User: A phenylalanine on a helix of my target, a STAS domain-containing protein, lies in the binding site along with a valine-rich strand. How does my 66-residue minibinder meet that surface?

Target: MQEYPWYETVSEKDELMQGDFIKECPVIIPPLEISDSMEVKVVEYNTIIMSQSCDLVQRKLDLVLVCPIWPLSEFEKRNDFFKSKKGKEALRQGNVPGYHLLNKCEIKEFETDFLVVDFRNIYGVSLAFLVGLSQKRGDRLRLLPPYREHLSQAFARFFMRVGLPVDIPSFKKR

Starting design: GPPTYKTLTIHVKMGDGIPLMEAYDAILEFVEENKDELGGSIVDEKKVKLEVISENNFIVTILLEN

Here is the predicted structure of the unmutated complex.
Amino acid sequence: MQEYPWYETVSEKDELMQGDFIKECPVIIPPLEISDSMEVKVVEYNTIIMSQSCDLVQRKLDLVLVCPIWPLSEFEKRNDFFKSKKGKEALRQGNVPGYHLLNKCEIKEFETDFLVVDFRNIYGVSLAFLVGLSQKRGDRLRLLPPYREHLSQAFARFFMRVGLPVDIPSFKKR
Amino acid sequence: GPPTYKTLTIHVKMGDGIPLMEAYDAILEFVEENKDELGGSIVDEKKVKLEVISENNFIVTILLEN
């Protein structure tokens, strides 16, 4: 049976989509106070776009949600549980809330280790900035179906695990 | 009334290895995103003053128009 490919490369001419990799993405760390004299920090992460593709194409967003991605080998250094076969199997099965495992990429010039998407650290990045950045940088990786949909579902499920019993009364009865 | 102007000064601290012009572009978009809070928009991107202090620090001086 033919394997479903995990990745493809797309060019700077292609629209941004959920599951696109933005390597070395500058992220603004908001200052405590917005003023006419302020200090702003800029940090860098390898990221994957989490915002829905239709919202990106329709330009309905000011800010695009991105999550950091980490090579599994680096992720293991932070927690001994993930050095074990048991820990890695838990990641593979989607049994570690807040983290999602992606397969390694073997496309020439775009090789990666196994990758961990970090749902616990979500950043907003200007859509206009990302469009400009992607157009200047050239080719990027794109996560393909069905793995993109698996990622999207895992992201949504992470936030759904908190139940809120409070119900809002209907606005129609006012 | 006539337009009003003010000077915005941003001290930018960067992590290692970030290309200056990518951080600069991110800063300009941050300013546009916060123009209501700042009380103005960038008058002319071509006249933004950039002073490099070190490999990880620069200052951007921007004229805003209300």
């Amino acid at each position: 049976m033919q394997e479903y490919p995990w990745y493809e490369t797309v060019s700077e001419k292609d629209e941004l989509m959920q599951g696109d990799f933005i390597k070395e993405c500058p992220v603004i760390i908001p200052p405590l106070e917005i003023s006419d004299s302020m200090e702003v920090k800029v940090v860098e992460y390898n990221t994957i776009i989490m915002s829905q593709s239709c919202d990106l194409v329709q330009r309905k967003l000011d800010l695009v949600l991105v999550c950091p991605i980490w090579p599994l080998s680096e992720f293991e250094k932070r927690n001994d549980f993930f050095k074990s076969k048991k820990g890695k199997e838990a990641l593979r099965q989607g049994n570690v809330p807040g983290y999602h495992l992606l397969n390694k990429c073997e496309i020439k010039e775009f090789e990666t280790d196994f990758l961990v998407v970090d749902f616990r650290n979500i950043y907003g990045v200007s859509l206009a900035f990302l469009v400009g950045l992607s157009q200047k940088r050239g080719d990027r990786l794109r996560l393909l179906p069905p793995y993109r949909e698996h990622l999207s579902q895992a992201f949504a499920r992470f936030f759904m695990r908190v139940g809120l019993p409070v119900d809002i009364p209907s606005f129609k009865k006012r | 009334g006539p337009p009003t102007y003010k000077t915005l000064t941003i001290h930018v601290k960067m992590g290692d290895g970030i290309p200056l012009m990518e951080a600069y572009d991110a800063i300009l978009e941050f300013v546009e995103e916060n123009k209501d809070e700042l009380g103005g928009s960038i008058v002319d991107e071509k006249k933004v003053k950039l002073e490099v202090i070190s490999e990880n620090n620069f200052i951007v001086t921007i004229l805003l128009e209300n």

Expert: Every structure and outcome here is a computed prediction, untested by experiment. The binder's first strand and the following loop form backbone hydrogen bonds with the target's Asp36, Met38, Val40 and Val42. The binder's first helix covers that phenylalanine, Phe129, and the target's Ile28, Pro31 and Ile34. Each mutant of the binder is built on the best design so far and compared with it.

User: The binder's Leu8 rests on target Asp36, and its Leu38 on target Ile34. What happens with serine in place of Leu8 and lysine in place of Leu38?

Expert: Predicted affinity decreases sharply, and the starting design stays. No reliable binding pose emerges. Losing nonpolar packing is a plausible cause, but the two substitutions cannot be judged separately.

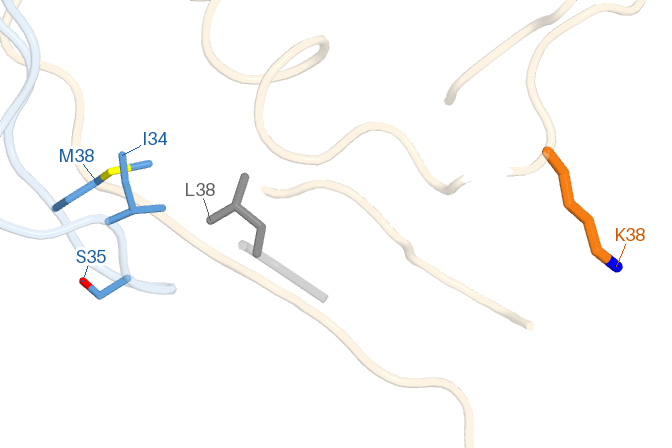
Lysine (orange) in place of binder Leu38 (gray), overlaid on the earlier design's pose, with target Ile34, Ser35 and Met38 (blue). The close-ups each come from a single predicted structure, whose polar contacts are dashed; the description keeps to bonds found in a majority of the models.

User: What about histidine in place of Glu29, a helix residue lying against target Phe129?

Expert: Predicted affinity increases, making this the best design so far. His29 keeps Phe129 and adds the target's Ser126 and Ala128, although binder Ala23 loses contact with target Val42. A ring probably suits this uncharged, partly aromatic patch better than a carboxylate does.

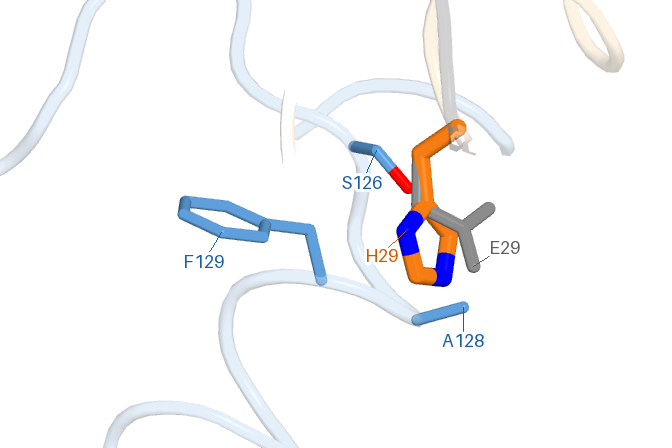
Histidine in place of binder Glu29, with target Ser126, Ala128 and Phe129.

User: In the binder's loop, Ile18 sits against target Val42, Val43 and Glu44. How does threonine in place of Ile18 fare?

Expert: It decreases predicted affinity, so isoleucine stays. Thr18 only grazes those residues, and is probably too small and polar to cover them. New contacts from binder Leu8 to target Met38 and binder Ala23 to target Val42 evidently do not compensate.

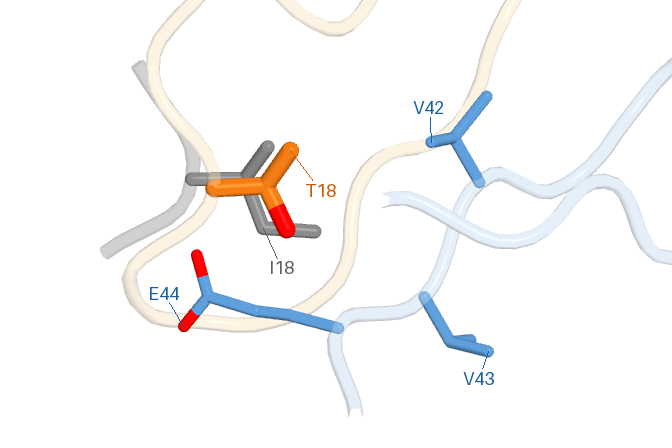
Threonine in place of binder Ile18, with target Val42, Val43 and Glu44.

User: And isoleucine in place of Val12, a strand residue that only brushes target Val40 and Val42?

Expert: Predicted affinity decreases, and valine is kept. Ile12 makes the same faint contacts, so they do not explain the result.

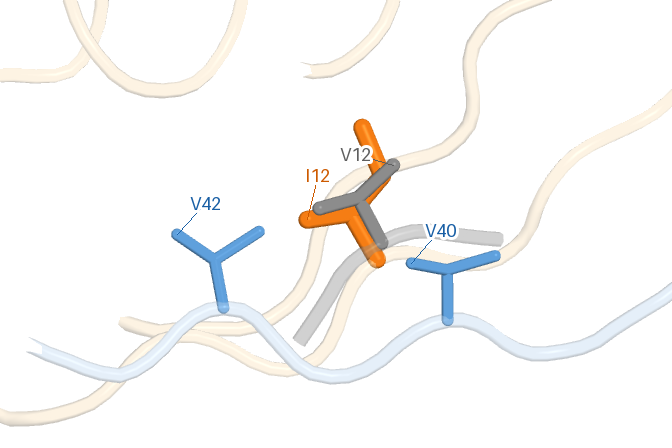
Isoleucine in place of binder Val12, with target Val40 and Val42.

User: What does tyrosine in place of Leu8 do, where the binder's strand meets target Asp36?

Expert: This mutant shows a decrease in predicted affinity and is set aside. Tyr8 reaches target Ser35 as well as Asp36, but binder Phe30 loses target Met38. The bulky ring may disturb the packing nearby.

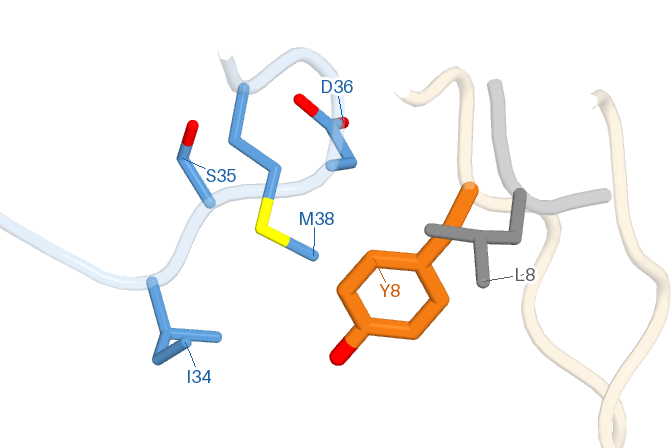
Tyrosine in place of binder Leu8, with target Ile34, Ser35, Asp36 and Met38.

User: Binder His11 pairs its backbone with target Met38 and Val40 and leans on Glu39. Suppose leucine in place of His11 comes with glutamate in place of Leu38, the neighbor of target Ile34?

Expert: Predicted affinity decreases greatly, and neither is kept. Leu11 preserves the histidine's contacts, but Glu38 has no stable partner, and binder Phe30 loses target Pro31 and Met38. A charge beside nonpolar Ile34 is the likelier problem, though this pair does not isolate it.

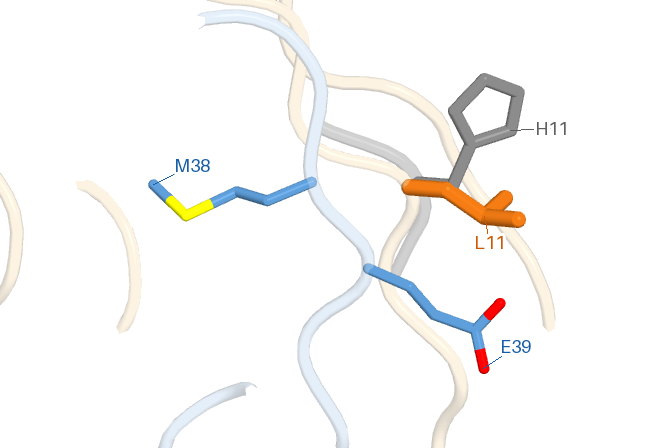
Leucine in place of binder His11, with target Met38 and Glu39.

User: How about glycine in place of Leu8, again at the contact with target Asp36?

Expert: There is a large decrease in predicted affinity, so leucine remains. The binder can no longer be placed with confidence. Glycine removes the side chain and loosens the backbone, which may undermine both packing and strand pairing.

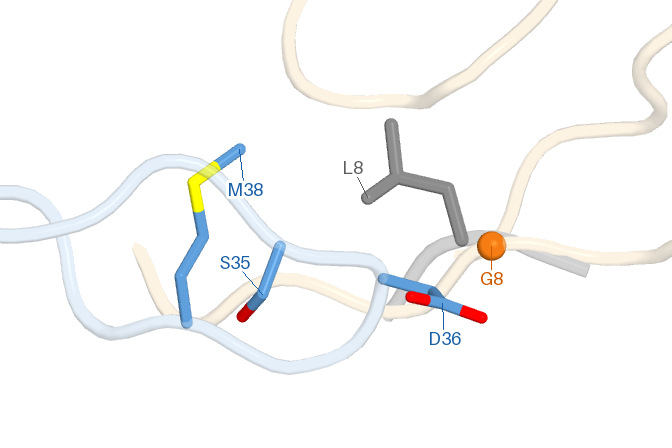
Glycine in place of binder Leu8, overlaid on the earlier pose, with target Ser35, Asp36 and Met38.

User: On the binder's helix, Phe30 touches target Ile28, Pro31, Ile34 and Met38, while Glu33 touches target Leu63 and hydrogen-bonds to Ser126. What about tryptophan in place of Phe30 and valine in place of Glu33?

Expert: Together they increase predicted affinity, and both join His29 in the best design so far. Trp30 trades target Ile34 for Val40 and keeps the rest. Val33 lies against Leu63 and Ser126 without the hydrogen bond. Elsewhere, the binder's strand gains packing on target Ser37 and Met38, while binder Glu22 and Ala26 lose target Leu133 and Ile28, respectively. The larger ring may fill the nonpolar surface better, and valine may suit Leu63, but neither can be credited alone.

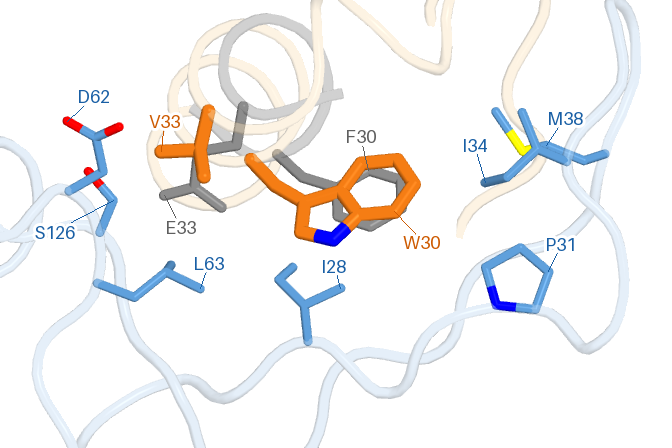
Tryptophan in place of binder Phe30 and valine in place of Glu33, with target Ile28, Pro31, Ile34, Met38, Asp62, Leu63 and Ser126.

User: Binder Gly15, in the loop, makes a backbone hydrogen bond to target Val42, and binder Glu32, in the helix, has no lasting target contact. What follows from glutamine in place of Gly15 and lysine in place of Glu32?

Expert: Predicted affinity decreases steeply, and both are dropped. There is no dependable pose to inspect. The loop may need a backbone shape that glycine adopts easily, though the charge reversal could also matter.

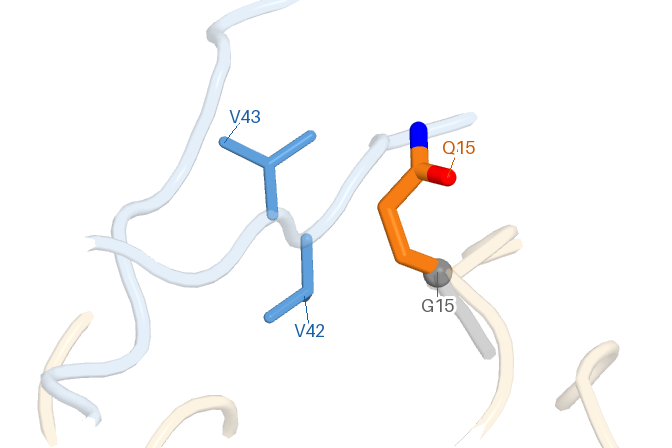
Glutamine in place of binder Gly15, overlaid on the earlier pose, with target Val42 and Val43.

User: Consider alanine in place of Val12, which skims target Val40 and Val42, with valine in place of Leu38, which rests on target Ile34.

Expert: Predicted affinity is about unchanged, so the pair is not adopted. Ala12 brushes only Val40, and Val38 lightly meets target Ile34 and Met38. Target Ile28 swaps binder Ile27 for Ala26, and binder Trp30 loses target Val40. Smaller nonpolar side chains seem tolerable here, at least together.

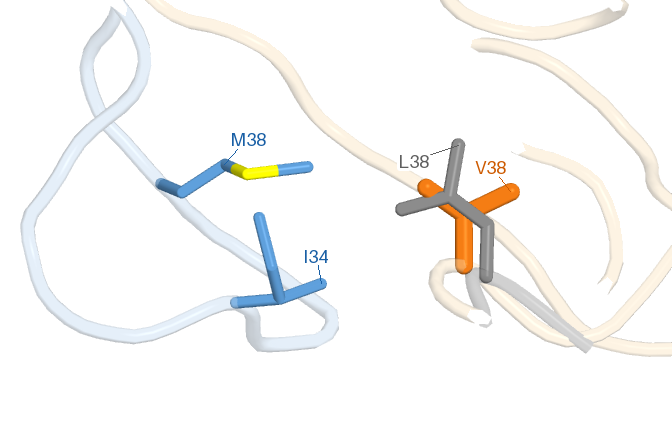
Valine in place of binder Leu38, with target Ile34 and Met38.

User: What of asparagine in place of His11, which lies on target Glu39 and bonds to the backbone of Met38 and Val40?

Expert: Predicted affinity holds roughly steady, and histidine stays. Asn11 keeps the backbone bonds but leaves Glu39, while binder Glu22 regains target Leu133. That side-chain contact with Glu39 appears dispensable.

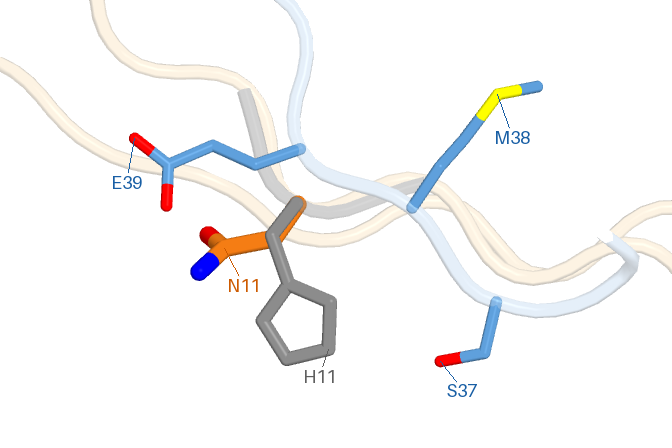
Asparagine in place of binder His11, with target Ser37, Met38 and Glu39.

User: And phenylalanine in place of Val12, with its light touch on target Val40 and Val42?

Expert: The substitution decreases predicted affinity and is not kept. Phe12 does settle against Val40, binder Lys13 gains a salt bridge to target Glu39, and the binder's helix adds contacts with target Ile28 and Leu133. These gains leave the decrease unexplained, but the isoleucine result also suggests limited room at this position.

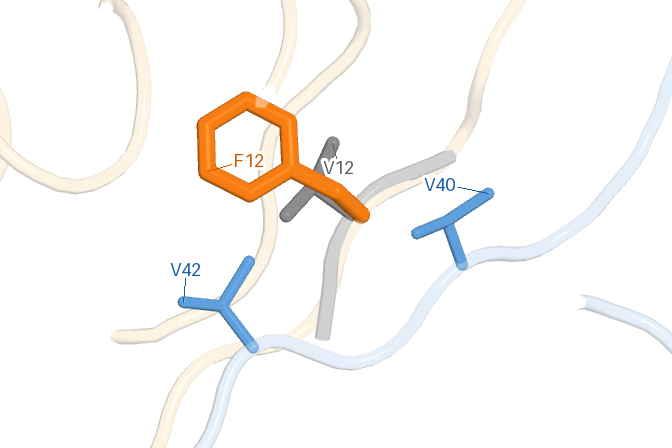
Phenylalanine in place of binder Val12, with target Val40 and Val42.

User: Take tyrosine in place of Val12, beside those same valines, plus asparagine in place of Val33, which sits on target Leu63 and Ser126.

Expert: Predicted affinity decreases markedly, so both binder valines remain. Tyr12 presses on target Val42, Asn33 only grazes target Asp62, Leu63 and Ser126, and binder Ile27 loses target Ile28 and Val40. Crowding at the strand and poorer helix packing may both contribute, despite a salt bridge from binder Lys13 to target Glu39.

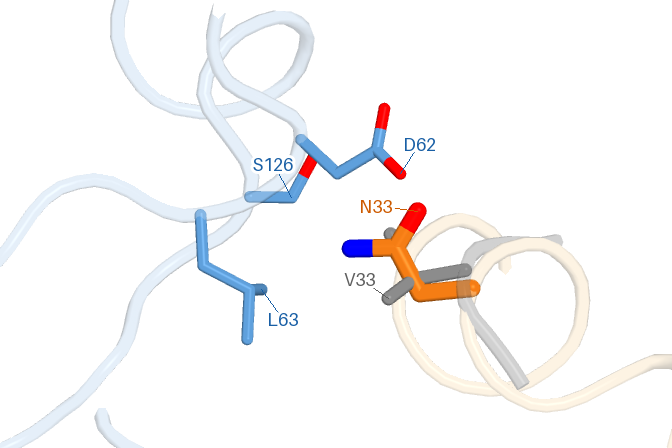
Asparagine in place of binder Val33, with target Asp62, Leu63 and Ser126.

User: Binder His11 runs along target Met38, Glu39 and Val40, and binder Asp25 meets target Phe129 from the helix. What about phenylalanine in place of His11 and glutamate in place of Asp25?

Expert: A large decrease in predicted affinity follows, and neither carries forward. The pose is too uncertain to show whether the aromatic ring, the longer acid or their combination is responsible.

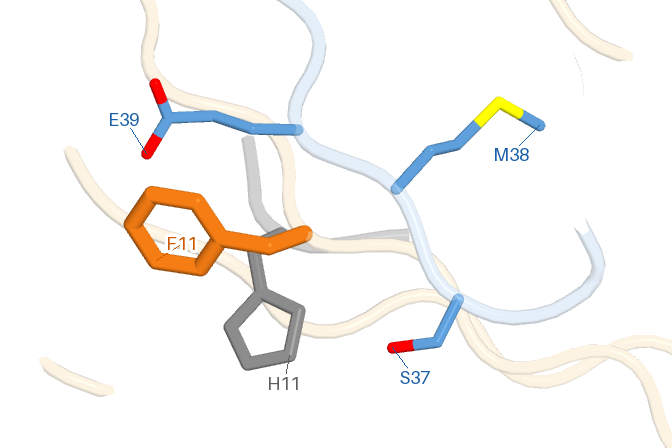
Phenylalanine in place of binder His11, overlaid on the earlier pose, with target Ser37, Met38 and Glu39.

User: Binder Leu8 now touches target Asp36 and Met38. How does phenylalanine in place of Leu8 fare alongside isoleucine in place of Val33, at target Leu63 and Ser126?

Expert: Predicted affinity decreases, and the best design so far stands. Both positions keep their partners, with Phe8 adding target Ser35 and Ile33 adding target Asp62. Binder Lys13 and Glu22 gain interactions too, so the contacts offer no clear cause. The earlier tyrosine result suggests that a ring fits poorly at position 8.

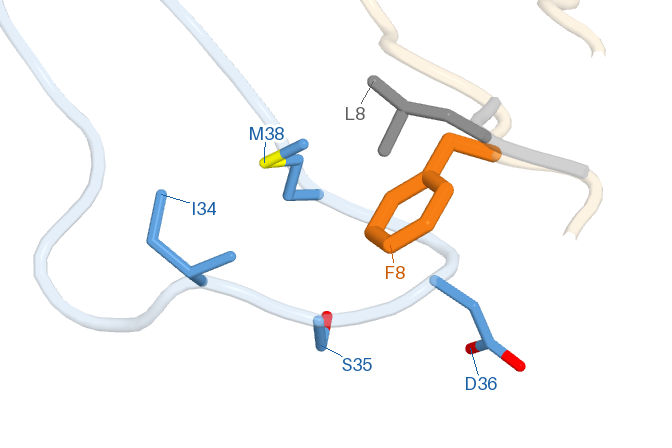
Phenylalanine in place of binder Leu8, with target Ile34, Ser35, Asp36 and Met38.

User: What if isoleucine in place of Val33, on that same patch, comes with arginine in place of Glu37, a helix residue that just reaches target Ile34?

Expert: Predicted affinity scarcely moves, and neither is retained. Ile33 again adds target Asp62, while Arg37 stays at the fringe of Ile34. Isoleucine seems acceptable here, which points toward Phe8 as the previous mutant's liability.

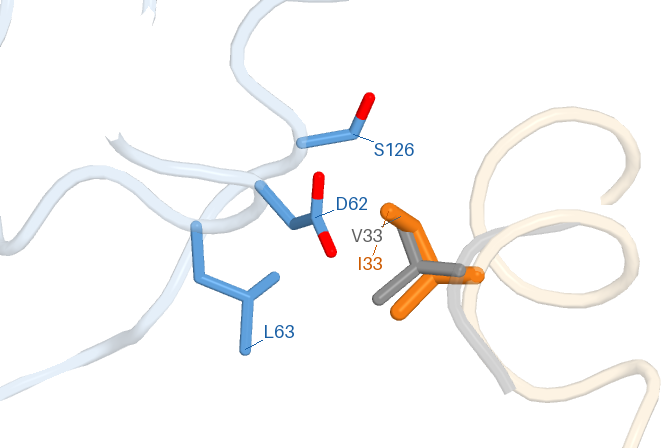
Isoleucine in place of binder Val33, with target Asp62, Leu63 and Ser126.

User: On the binder's strand, Lys13 lies against target Glu39 and pairs its backbone with Val40 and Val42. What about arginine in place of Lys13, with isoleucine in place of Leu8 at target Asp36 and Met38?

Expert: The mutant has much the same predicted affinity, so nothing is replaced. Arg13 reproduces the lysine's contacts, while Ile8 keeps Asp36 but loses Met38. Binder Thr9 leaves target Ser37, and binder Glu22 sits farther from target Glu44 and touches Leu133. Both substitutions preserve side-chain character, which probably explains the tolerance.

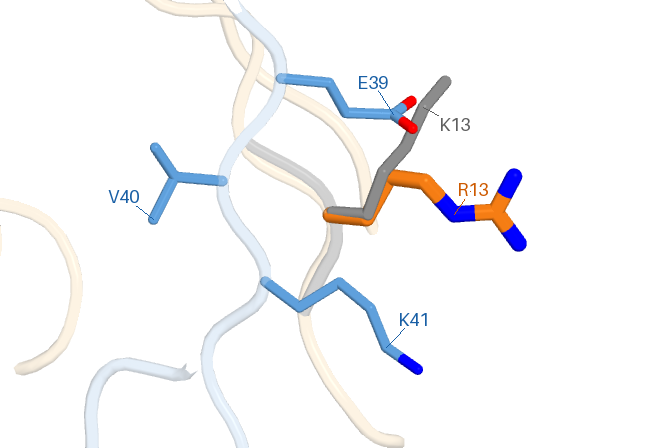
Arginine in place of binder Lys13, with target Glu39, Val40 and Lys41.

User: Suppose there is asparagine in place of Leu8, at target Asp36 and Met38, and histidine in place of Ile18, at target Val42, Val43 and Glu44?

Expert: Predicted affinity decreases by a wide margin, and both are discarded. No trustworthy pose is found. Each puts a more polar group where an aliphatic one packs, so either or both could be responsible.

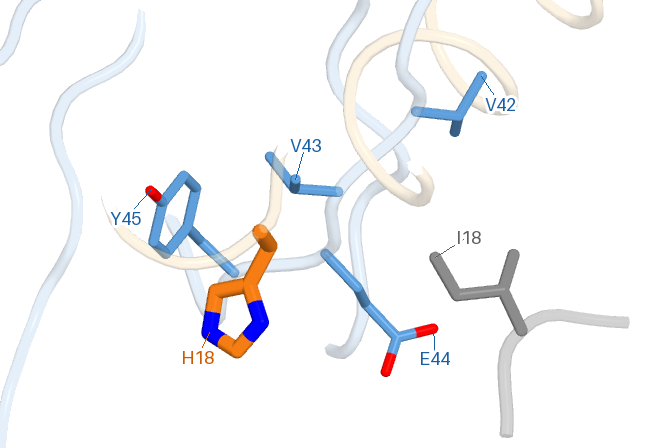
Histidine in place of binder Ile18, overlaid on the earlier pose, with target Val42, Val43, Glu44 and Tyr45.

User: Binder Lys6 forms a salt bridge from the strand to target Asp36. What happens with arginine in place of Lys6 and glutamine in place of Leu8, which touches that aspartate and target Met38?

Expert: The pair strongly decreases predicted affinity and is not kept. The binder's placement is uncertain, so new contacts cannot be read. Arginine preserves the charge, making the loss of leucine the likelier cause, though that is an inference.

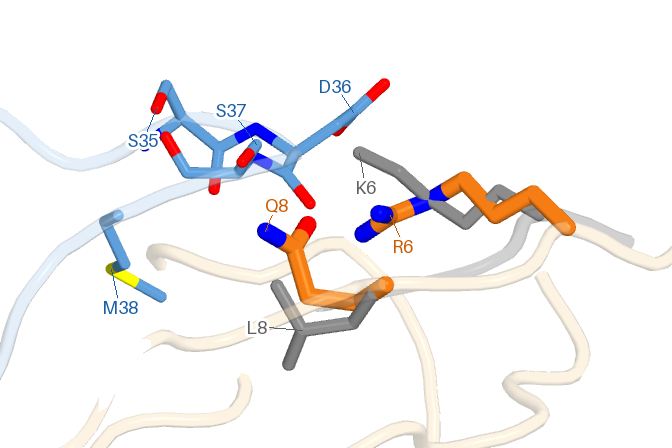
Glutamine in place of binder Leu8 and arginine in place of Lys6, overlaid on the earlier pose, with target Ser35, Asp36, Ser37 and Met38.

User: Which design ranks highest overall?

Expert: The one with histidine in place of Glu29, tryptophan in place of Phe30 and valine in place of Glu33. Its predicted affinity is far above that of the start, and its interface is modelled with confidence.

Final design: GPPTYKTLTIHVKMGDGIPLMEAYDAILHWVEVNKDELGGSIVDEKKVKLEVISENNFIVTILLEN

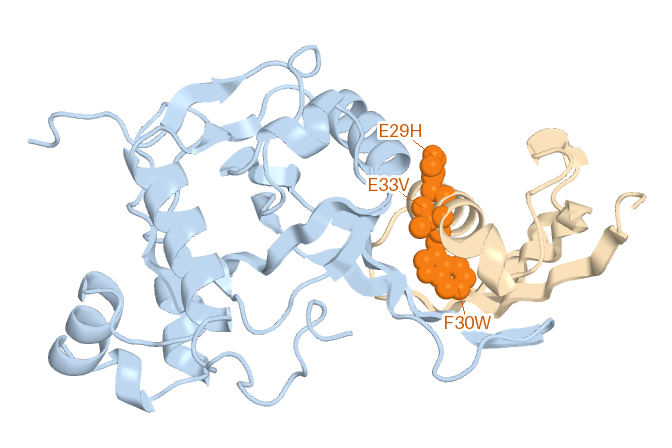
The whole final complex, with the target pale blue, the binder pale orange and side chains that differ from the start as orange spheres.

User: So what does this target want from a binder?

Expert: The predictions favor backbone pairing from binder Thr9, His11, Lys13 and Gly15 to the target's stretch from Asp36 to Val42, supported by aliphatic side chains: leucine or perhaps isoleucine at binder position 8, and isoleucine at 18. Binder Ile10 and Ile27 also cover nonpolar target residues, though no mutant tests them.

On the binder's helix, they favor histidine over glutamate at 29, against target Phe129. They also favor tryptophan at 30, over target Ile28, Pro31, Met38 and Val40, together with valine or isoleucine at 33, beside target Leu63. A nonpolar residue at binder position 38 seems to suit target Ile34.

In the binder, they disfavor glycine or aromatic rings at 8, threonine at 18, and side chains larger than valine at 12, even when these add contacts. Polar residues at 8, charges at 38 and replacing Gly15 also look risky, although that evidence comes only from paired substitutions.